Reshaping a nanobody against a FeoA-like protein

The surface that this nanobody came to cover is a patch of beta strands bordered by loops and a little helix. It offers exposed backbone, a few greasy side chains and a scattering of charges. It belongs to a ferrous iron transporter FeoA-like domain-containing protein from Phocaeicola sartorii.

The target sequence: MKETNVKRRLSGGASPVPLSSLSVGEEAEIVGISRQCTGPQRRRLLDFGIVPGKKIKAVLQSAFGDTIGYFILGTVVGLRKEQAGLVFIKRDHE

The starting nanobody, 114 residues long: DVQLQESGGGLVQAGGSLRLSCAASGSFPGFIVVGWWRQAPGKEREFVARIFDNGLTELADSVKGRFTISIDSAENTLALQMNRLKPEDTAVYYCFAFDEKEYWGQGTQVTVSS

Computed backbone of the complex, before any changes:
Amino acid sequence: MKETNVKRRLSGGASPVPLSSLSVGEEAEIVGISRQCTGPQRRRLLDFGIVPGKKIKAVLQSAFGDTIGYFILGTVVGLRKEQAGLVFIKRDHE
Amino acid sequence: DVQLQESGGGLVQAGGSLRLSCAASGSFPGFIVVGWWRQAPGKEREFVARIFDNGLTELADSVKGRFTISIDSAENTLALQMNRLKPEDTAVYYCFAFDEKEYWGQGTQVTVSS
Repeated sequence: MKETNVKRRLSGGASPVPLSSLSVGEEAEIVGISRQCTGPQRRRLLDFGIVPGKKIKAVLQSAFGDTIGYFILGTVVGLRKEQAGLVFIKRDHE
Repeated sequence: DVQLQESGGGLVQAGGSLRLSCAASGSFPGFIVVGWWRQAPGKEREFVARIFDNGLTELADSVKGRFTISIDSAENTLALQMNRLKPEDTAVYYCFAFDEKEYWGQGTQVTVSS
């Protein structure tokens, strides 16, 4: 039935993807913040606990769709899609 | 734009060691993740080892305990120490870096003879 190679990954790991690609209800592990993100913006993301190795889950989206709520380190933080696009993740255990 | 250059490949007997190095035109501590991949003849490119910008490392199961990955910030090089090499480690080894997009080196040949 499912005779494809879906369970067997191609030789090699998948590239990290932007956090903004995470749909509500999905969880991922943070890989890092792009070096294009500097200064106070970067510091604010780090203060939220957005650091490599931490789990993050998309839990809600604002009424206008421009802000996504993420659960990380026991709290929900809102990020605009532009900010989330500078954070990179890998999917859990695919 | 970032350019990566591997060195240190060669022919070695099984059980031996090699140390691969990768130099970059940019700073390695500035990438989200850097690492090594390899491709054996007739096979797909596969993950070997990587380091994230917080120092977290991951190694493929097939090389755990034998390979060590590190960054020398002073020399701005990424290294792969390969010990107890096996014929199955024969491949072209590629340096890899990621920040928003992928950067790949041209590769260095490692051949492990029986």

All structures and binding outcomes here were predicted by computer, and none was measured in the lab. A script chose the swaps and made each mutant from the best design so far, called the parent. Residues are numbered sequentially along each chain, without an antibody numbering scheme. Every swap was in the binder, whose three variable loops are CDR1, CDR2 and CDR3.

The first mutant combined R50Q in CDR2 with D99Q in CDR3, replacing two charged residues with neutral glutamine. The starting design could not be placed reliably on the target, so neither old residue had known partners. The pair weakened predicted affinity, and the parent stayed. The mutant had no dependable placement either, leaving no contacts to explain the result.

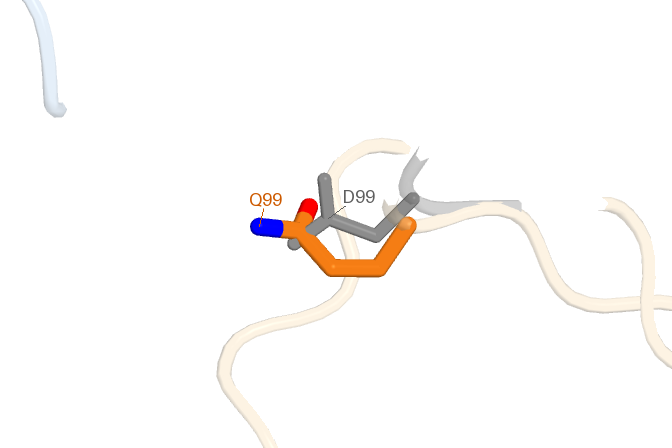
D99Q, with the old binder laid onto the new pose, in the close-up colours of gray for the old side chain, orange for the new and blue for target residues, though none is near enough to be drawn here. Here and below, any dashes link polar atoms that lie close in one sampled model; the text counts only contacts that most of the models share.

Next came R50L and L56F, which made CDR2 greasier at two positions whose contacts were still unknown. Once these swaps were made, the binder was expected to grip the target more loosely than the parent, and they were dropped. Its position remained uncertain, so the cause did too.

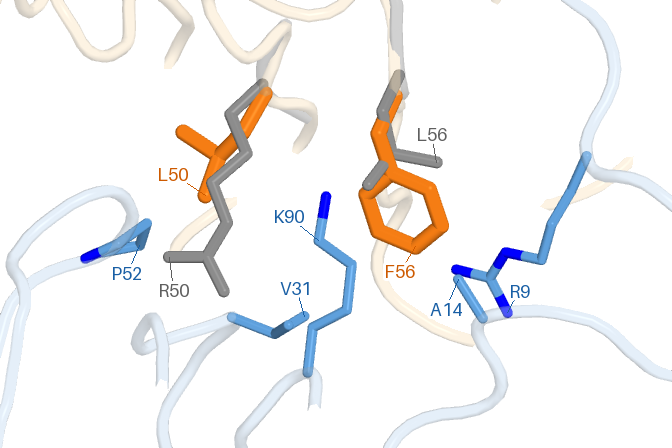
R50L and L56F near target R9, A14, V31, P52 and K90, with the old binder laid onto the new pose.

F31W enlarged an aromatic ring in CDR1, while D53S replaced a CDR2 acid with a small hydroxyl side chain. Again, the old residues had no assignable partners. This mutant was predicted to be affinity-enhancing and became the parent. The binder now had a credible pose, with S53 hydrogen bonded to the backbone of target V31 and W31 grazing target R35. Serine may suit that backbone because it can donate a hydrogen bond without burying a charge, but the credit belongs to the pair.

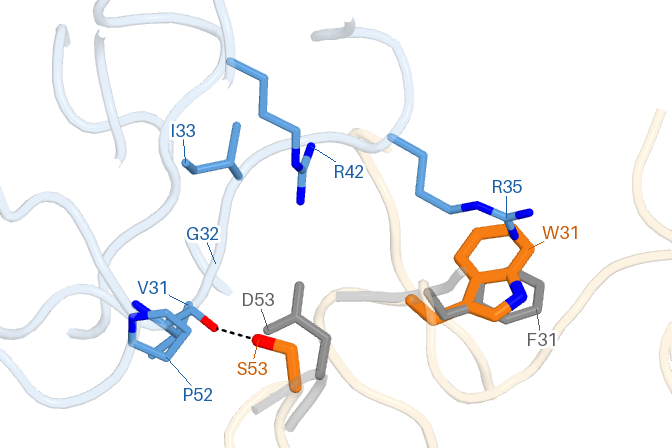
D53S and F31W with target V31, G32, I33, R35, R42 and P52.

The following mutant carried I32L and N54G. Binder I32, in CDR1, had rested against target V31, G32, I33 and F88, and N54, in CDR2, against target P52. Given these swaps, the binder was predicted to bind better, and both were carried forward. L32 kept target G32 and F88, while G54 only brushed target P52. The reduced contact does not explain the gain. Leucine's different branching or glycine's backbone freedom may have let the loops settle with less strain.

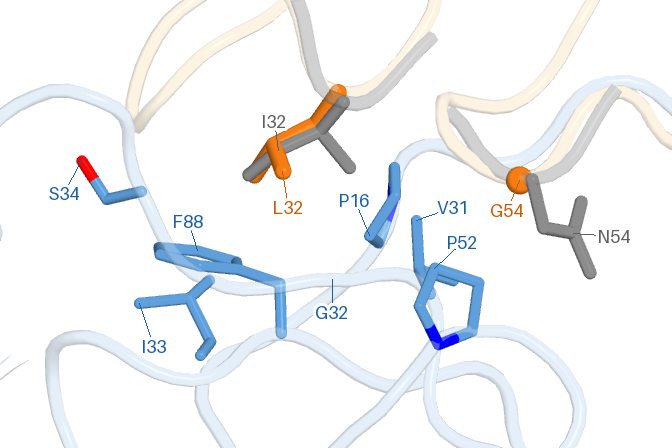
I32L and N54G among target residues including V31, G32, I33, P52 and F88.

W31F and S53D restored two starting residues. In the parent, W31 now lay against target R35, and S53 still bonded to the backbone of target V31. Computed affinity was far lower than the parent's, and the mutant was discarded. It no longer had a reliable pose. This supported the value of tryptophan and serine together, without showing which mattered more.

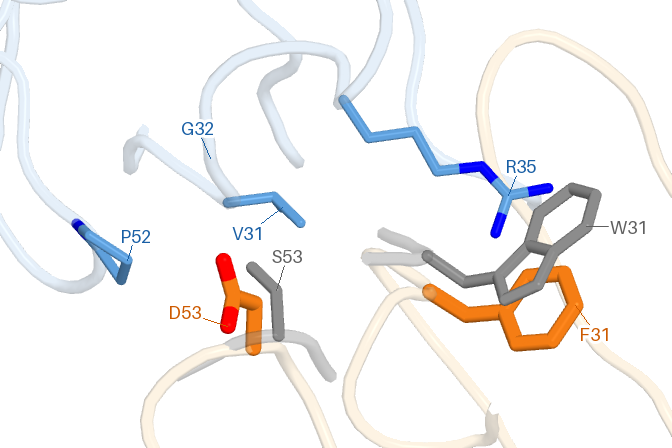
S53D and W31F beside target V31, G32, R35 and P52.

G30E, R50N and E58Y arrived together. Binder G30 had skimmed target R35, R50 had lain against target G13 and hydrogen bonded to the backbone of G13 and A14, and E58 had formed a salt bridge with target K90. The swaps greatly weakened predicted affinity and were not kept. No trustworthy pose emerged. Asparagine is probably too short to reproduce arginine's bonds, and tyrosine lacks the charge to pair with lysine, so either loss could have contributed.

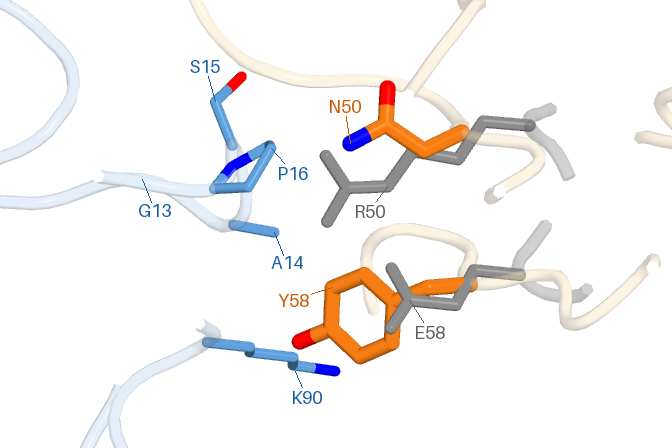
R50N and E58Y with target G13, A14, S15, P16 and K90.

Another mutant combined L56F, F98K and E102D. Binder L56 had made only glancing contact with target E29 and K90. In CDR3, F98 had nestled against target S15, P16 and F88, and E102 had hydrogen bonded to S15. With the swaps in place, the modelled grip was far looser, so the parent stood. The mutant could not be placed with confidence. A charged lysine seems a poor substitute for a ring lying against proline and phenylalanine, although the other swaps may share the blame.

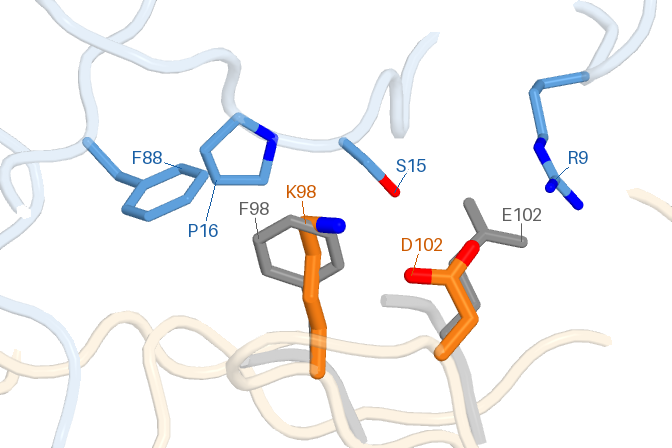
F98K and E102D near target R9, S15, P16 and F88, with the mutant laid onto the parent's pose.

V33Y and D99G changed CDR1 and CDR3. Binder V33 had touched target P16. D99 had lain along target S34 and R35, hydrogen bonding to S34 and the R35 backbone and forming a salt bridge with the R35 side chain. The prediction classed this mutant as strongly affinity-lowering, and it was set aside. Its pose was unresolved. Glycine cannot supply aspartate's polar network, and tyrosine may have been too large for valine's place.

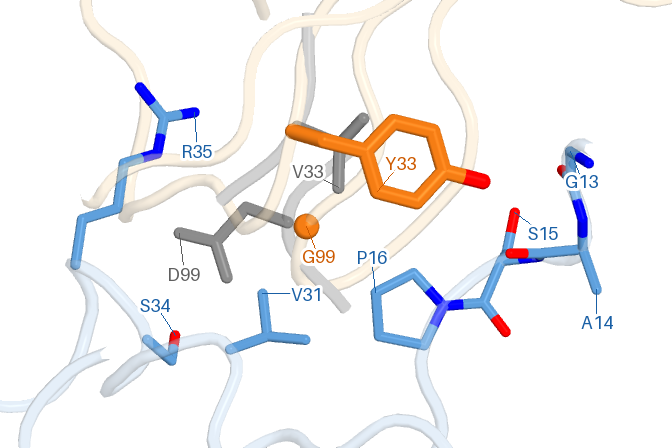
D99G and V33Y near target residues including P16, S34 and R35, with the mutant laid onto the parent's pose.

F98W and E102D were chemically conservative, enlarging the ring that met target S15, P16 and F88 and shortening the acid that bonded to S15. With this pair, the binder was expected to bind far worse, and the parent was retained. No convincing pose remained. The ring's site may be sensitive to size, or aspartate may fall short of the serine. Both this mutant and the one carrying F98K included E102D, so those explanations could not be separated.

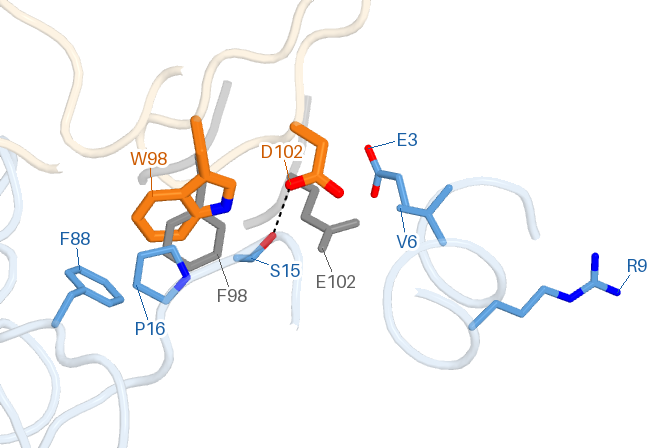
F98W and E102D with target E3, V6, R9, S15, P16 and F88.

G30L added a side chain at the fringe of target R35, and F98H put a smaller, more polar ring where phenylalanine had met target S15, P16 and F88. Against the parent, predicted affinity was much lower, and neither swap was kept. The binder's placement became uncertain. This fitted a preference for phenylalanine's shape and greasiness at position 98, though losing glycine could also have disturbed CDR1.

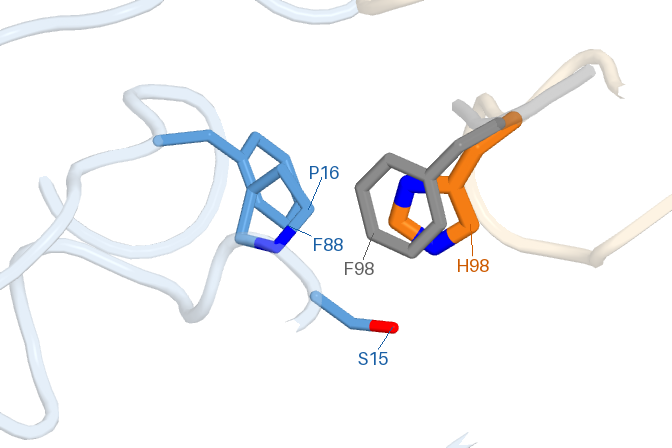
F98H beside target S15, P16 and F88.

G30F was then paired with E100P. Binder G30 had been just within reach of target R35, while E100 had hydrogen bonded to target S34 and leaned on S34 and F88. The pair sharply weakened computed affinity and was dropped. There was no reliable pose to inspect. Proline cannot make glutamate's side-chain bond and might have bent CDR3, while a bulky residue at position 30 might have distorted CDR1.

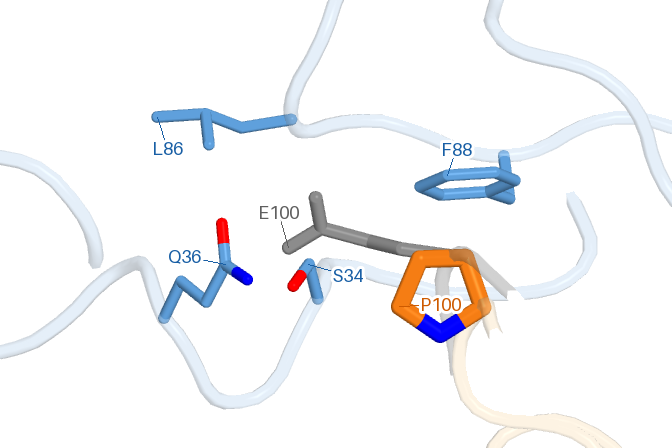
E100P with target S34, Q36, L86 and F88.

W31D, R50Y and E58W replaced the binder's ring against target R35, its backbone-bonding partner for target G13 and A14, and its salt bridge partner for target K90. Once they were made, the predicted hold was much looser than that of the parent, which stayed. The mutant found no clear pose. As before, changing R50 and E58 together probably removed useful polar anchors, and offering an acid near target R35 did not make up for the changes.

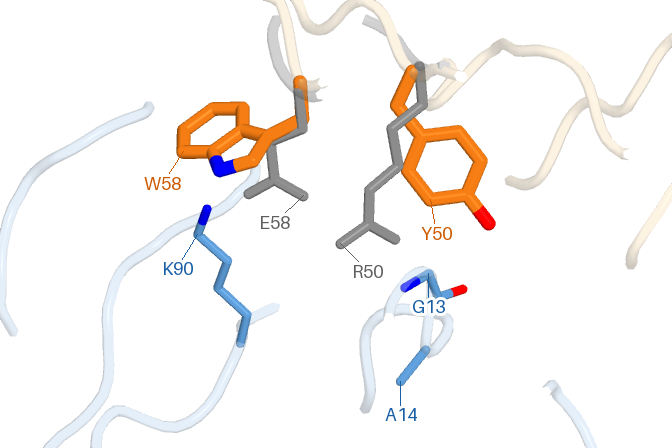
R50Y and E58W near target G13, A14 and K90, with the mutant laid onto the parent's pose.

S53G removed the serine that bonded to the backbone of target V31, and D99E lengthened the acid that engaged target S34 and R35. This mutant was predicted to be severely affinity-lowering and was rejected. Its position on the target was again doubtful. Keeping the charge at position 99 was not enough, perhaps because the bonds there need aspartate's exact reach, or because the serine hydroxyl was missed.

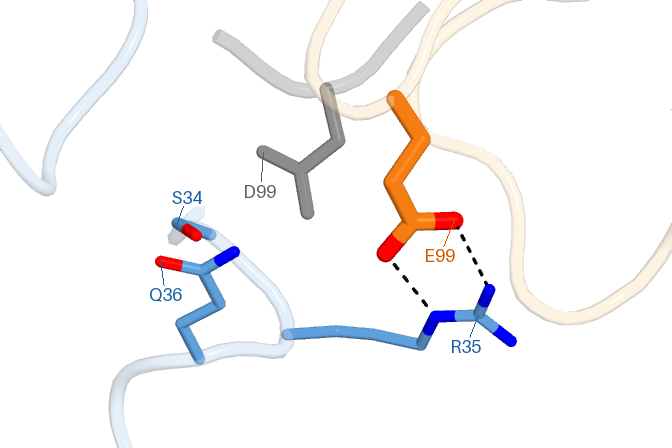
D99E beside target S34, R35 and Q36.

F96L and E100M both fell in CDR3. Binder F96 had scarcely reached target S15, and E100 had bonded to target S34 while resting on S34 and F88. Given these swaps, the binder was expected to bind better, and it became the parent. L96 made no lasting target contact. M100 gave up the hydrogen bond but spread across target S34, Q36, L86 and F88. A flexible, nonpolar chain plausibly suits that partly greasy patch, although L96 may have helped indirectly.

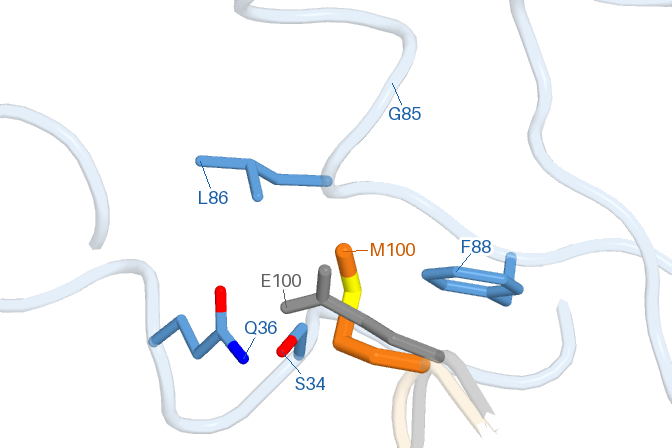
E100M with target S34, Q36, G85, L86 and F88.

G30S and M100E came next, changing the glycine at the edge of target R35 and the methionine lying across target S34, Q36, L86 and F88. Modelled affinity was lower than the parent's, so neither was adopted. S30 still only grazed R35. E100 recovered its bond to S34 but lost Q36 and L86. Elsewhere, binder D99 gained contact with target R35, and L32 lost the contact it had made with target S34. Thinner packing, the loss of glycine, or both could account for the decline.

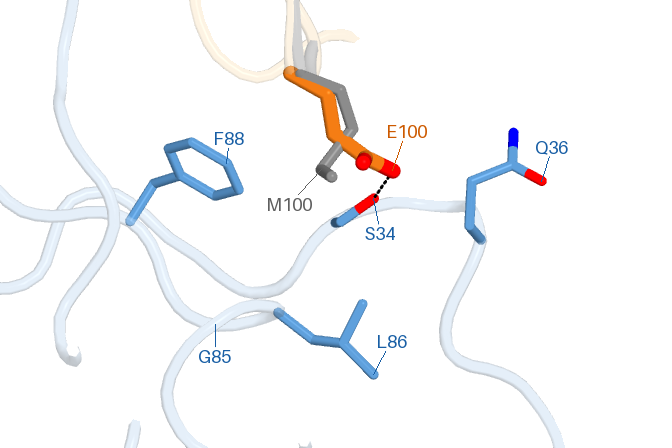
M100E with target S34, Q36, G85, L86 and F88.

L32I and F52W altered residues facing the target's strands. Binder L32 had touched target G32, S34 and F88, and F52 had sat against target V31 and K90. The swaps weakened predicted affinity, and the parent remained. I32 met target P16, G32, I33 and F88, while W52 added P16 to the old partners. However, binder F47 lost its packing against target G13, and F98 lost its packing against target S15. Extra local contact may have come at the cost of fit along the neighbouring loop.

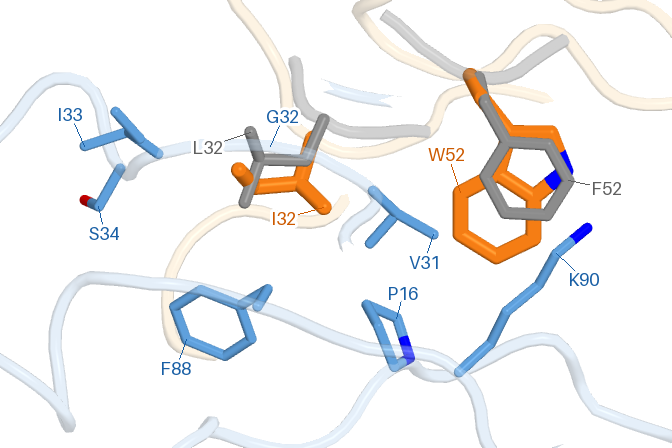
L32I and F52W among target P16, V31, G32, I33, S34, F88 and K90.

M100H and E102N replaced the methionine spanning target S34, Q36, L86 and F88 and the glutamate that both touched and hydrogen bonded to target S15. After these swaps, the binder was expected to grip more loosely than the parent, which was kept. H100 reached only Q36 and F88, N102 retained the bond to S15 without the packing, and binder L32 lost target S34. Poorer coverage around S34 is one possible cause.

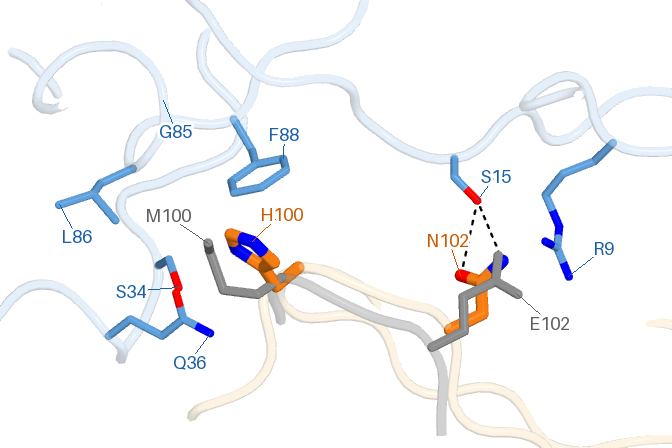
M100H and E102N near target residues including S15, S34, Q36, L86 and F88.

L32F was tried with M100E. Binder L32 had fitted against target G32, S34 and F88, sharing the last two with M100, which also reached Q36 and L86. The prediction marked this mutant as strongly affinity-lowering, and it went no further. No dependable pose survived. Since glutamate at position 100 had been compatible with a clear pose before, suspicion falls on the phenylalanine, which may have crowded the strand.

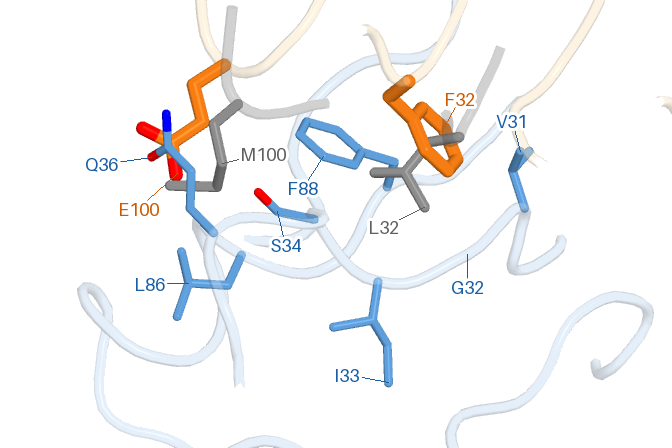
L32F and M100E with target V31, G32, I33, S34, Q36, L86 and F88.

P29L was combined with M100E and E102N. Binder P29, in CDR1, had lightly brushed target R35, M100 had covered target S34, Q36, L86 and F88, and E102 had touched and bonded to target S15. Predicted affinity was higher than the parent's, and all three swaps were kept. L29 had no persistent target contact, E100 bonded to S34 and rested on S34 and F88, and N102 bonded to S15.

Farther away, binder framework residues E44 and R45 gained contact with target R9 and R8 respectively, although this brought the positive charges of R45 and R8 close together. Binder S53 lost its bond to the backbone of target V31. M100E and E102N had each appeared in losing mutants, so it is tempting to think that removing proline let the binder settle differently. No mutant isolated P29L, however, and the local contacts do not explain the gain.

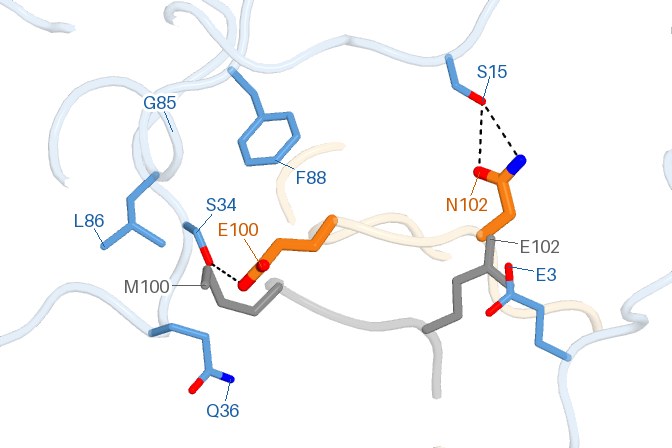
M100E and E102N near target residues including S15, S34, Q36, L86 and F88.

That mutant was the best design overall, with a confidently modelled interface and far better predicted binding than the start. It carried P29L, F31W, I32L, D53S, N54G, F96L and E102N, with position 100 back at its original glutamate.

Its sequence: DVQLQESGGGLVQAGGSLRLSCAASGSFLGWLVVGWWRQAPGKEREFVARIFSGGLTELADSVKGRFTISIDSAENTLALQMNRLKPEDTAVYYCLAFDEKNYWGQGTQVTVSS

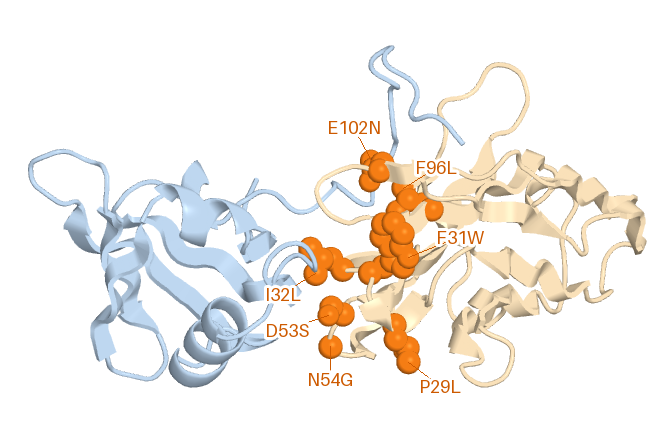
The whole final complex, with the target in pale blue, the binder in pale orange and the side chains that differ from the start as orange spheres.

Against this target, the predictions favored a closely fitted nonpolar centre: binder leucine at 32 against target G32 and F88, valine at 33 against P16, phenylalanine at 52 against V31 and K90, and phenylalanine at 98 against S15, P16 and F88. Around it they favored polar residues with suitable reach, namely arginine at 50 for the backbone of target G13 and A14, glutamate at 58 for K90, and aspartate at 99 for S34 and R35. Tryptophan at 31, beside target R35, was favored together with serine at 53, even though the serine's hydrogen bond did not last. The binder's framework residues W37, E44, R45, F47 and W104 covered the target loop from R8 to G13, but were never varied.

Binder position 100 accepted glutamate or methionine, and 102 glutamate or asparagine, depending on the accompanying swaps. The predictions argued against aromatic bulk at 32 or 33, proline at 100, and replacing G30, R50, E58, F98 or D99, even with a close chemical relative at the last two. Because every mutant carried several swaps, these preferences are inferences from combinations, and the designs they favored kept the central fit and charged anchors while changing the residues around them.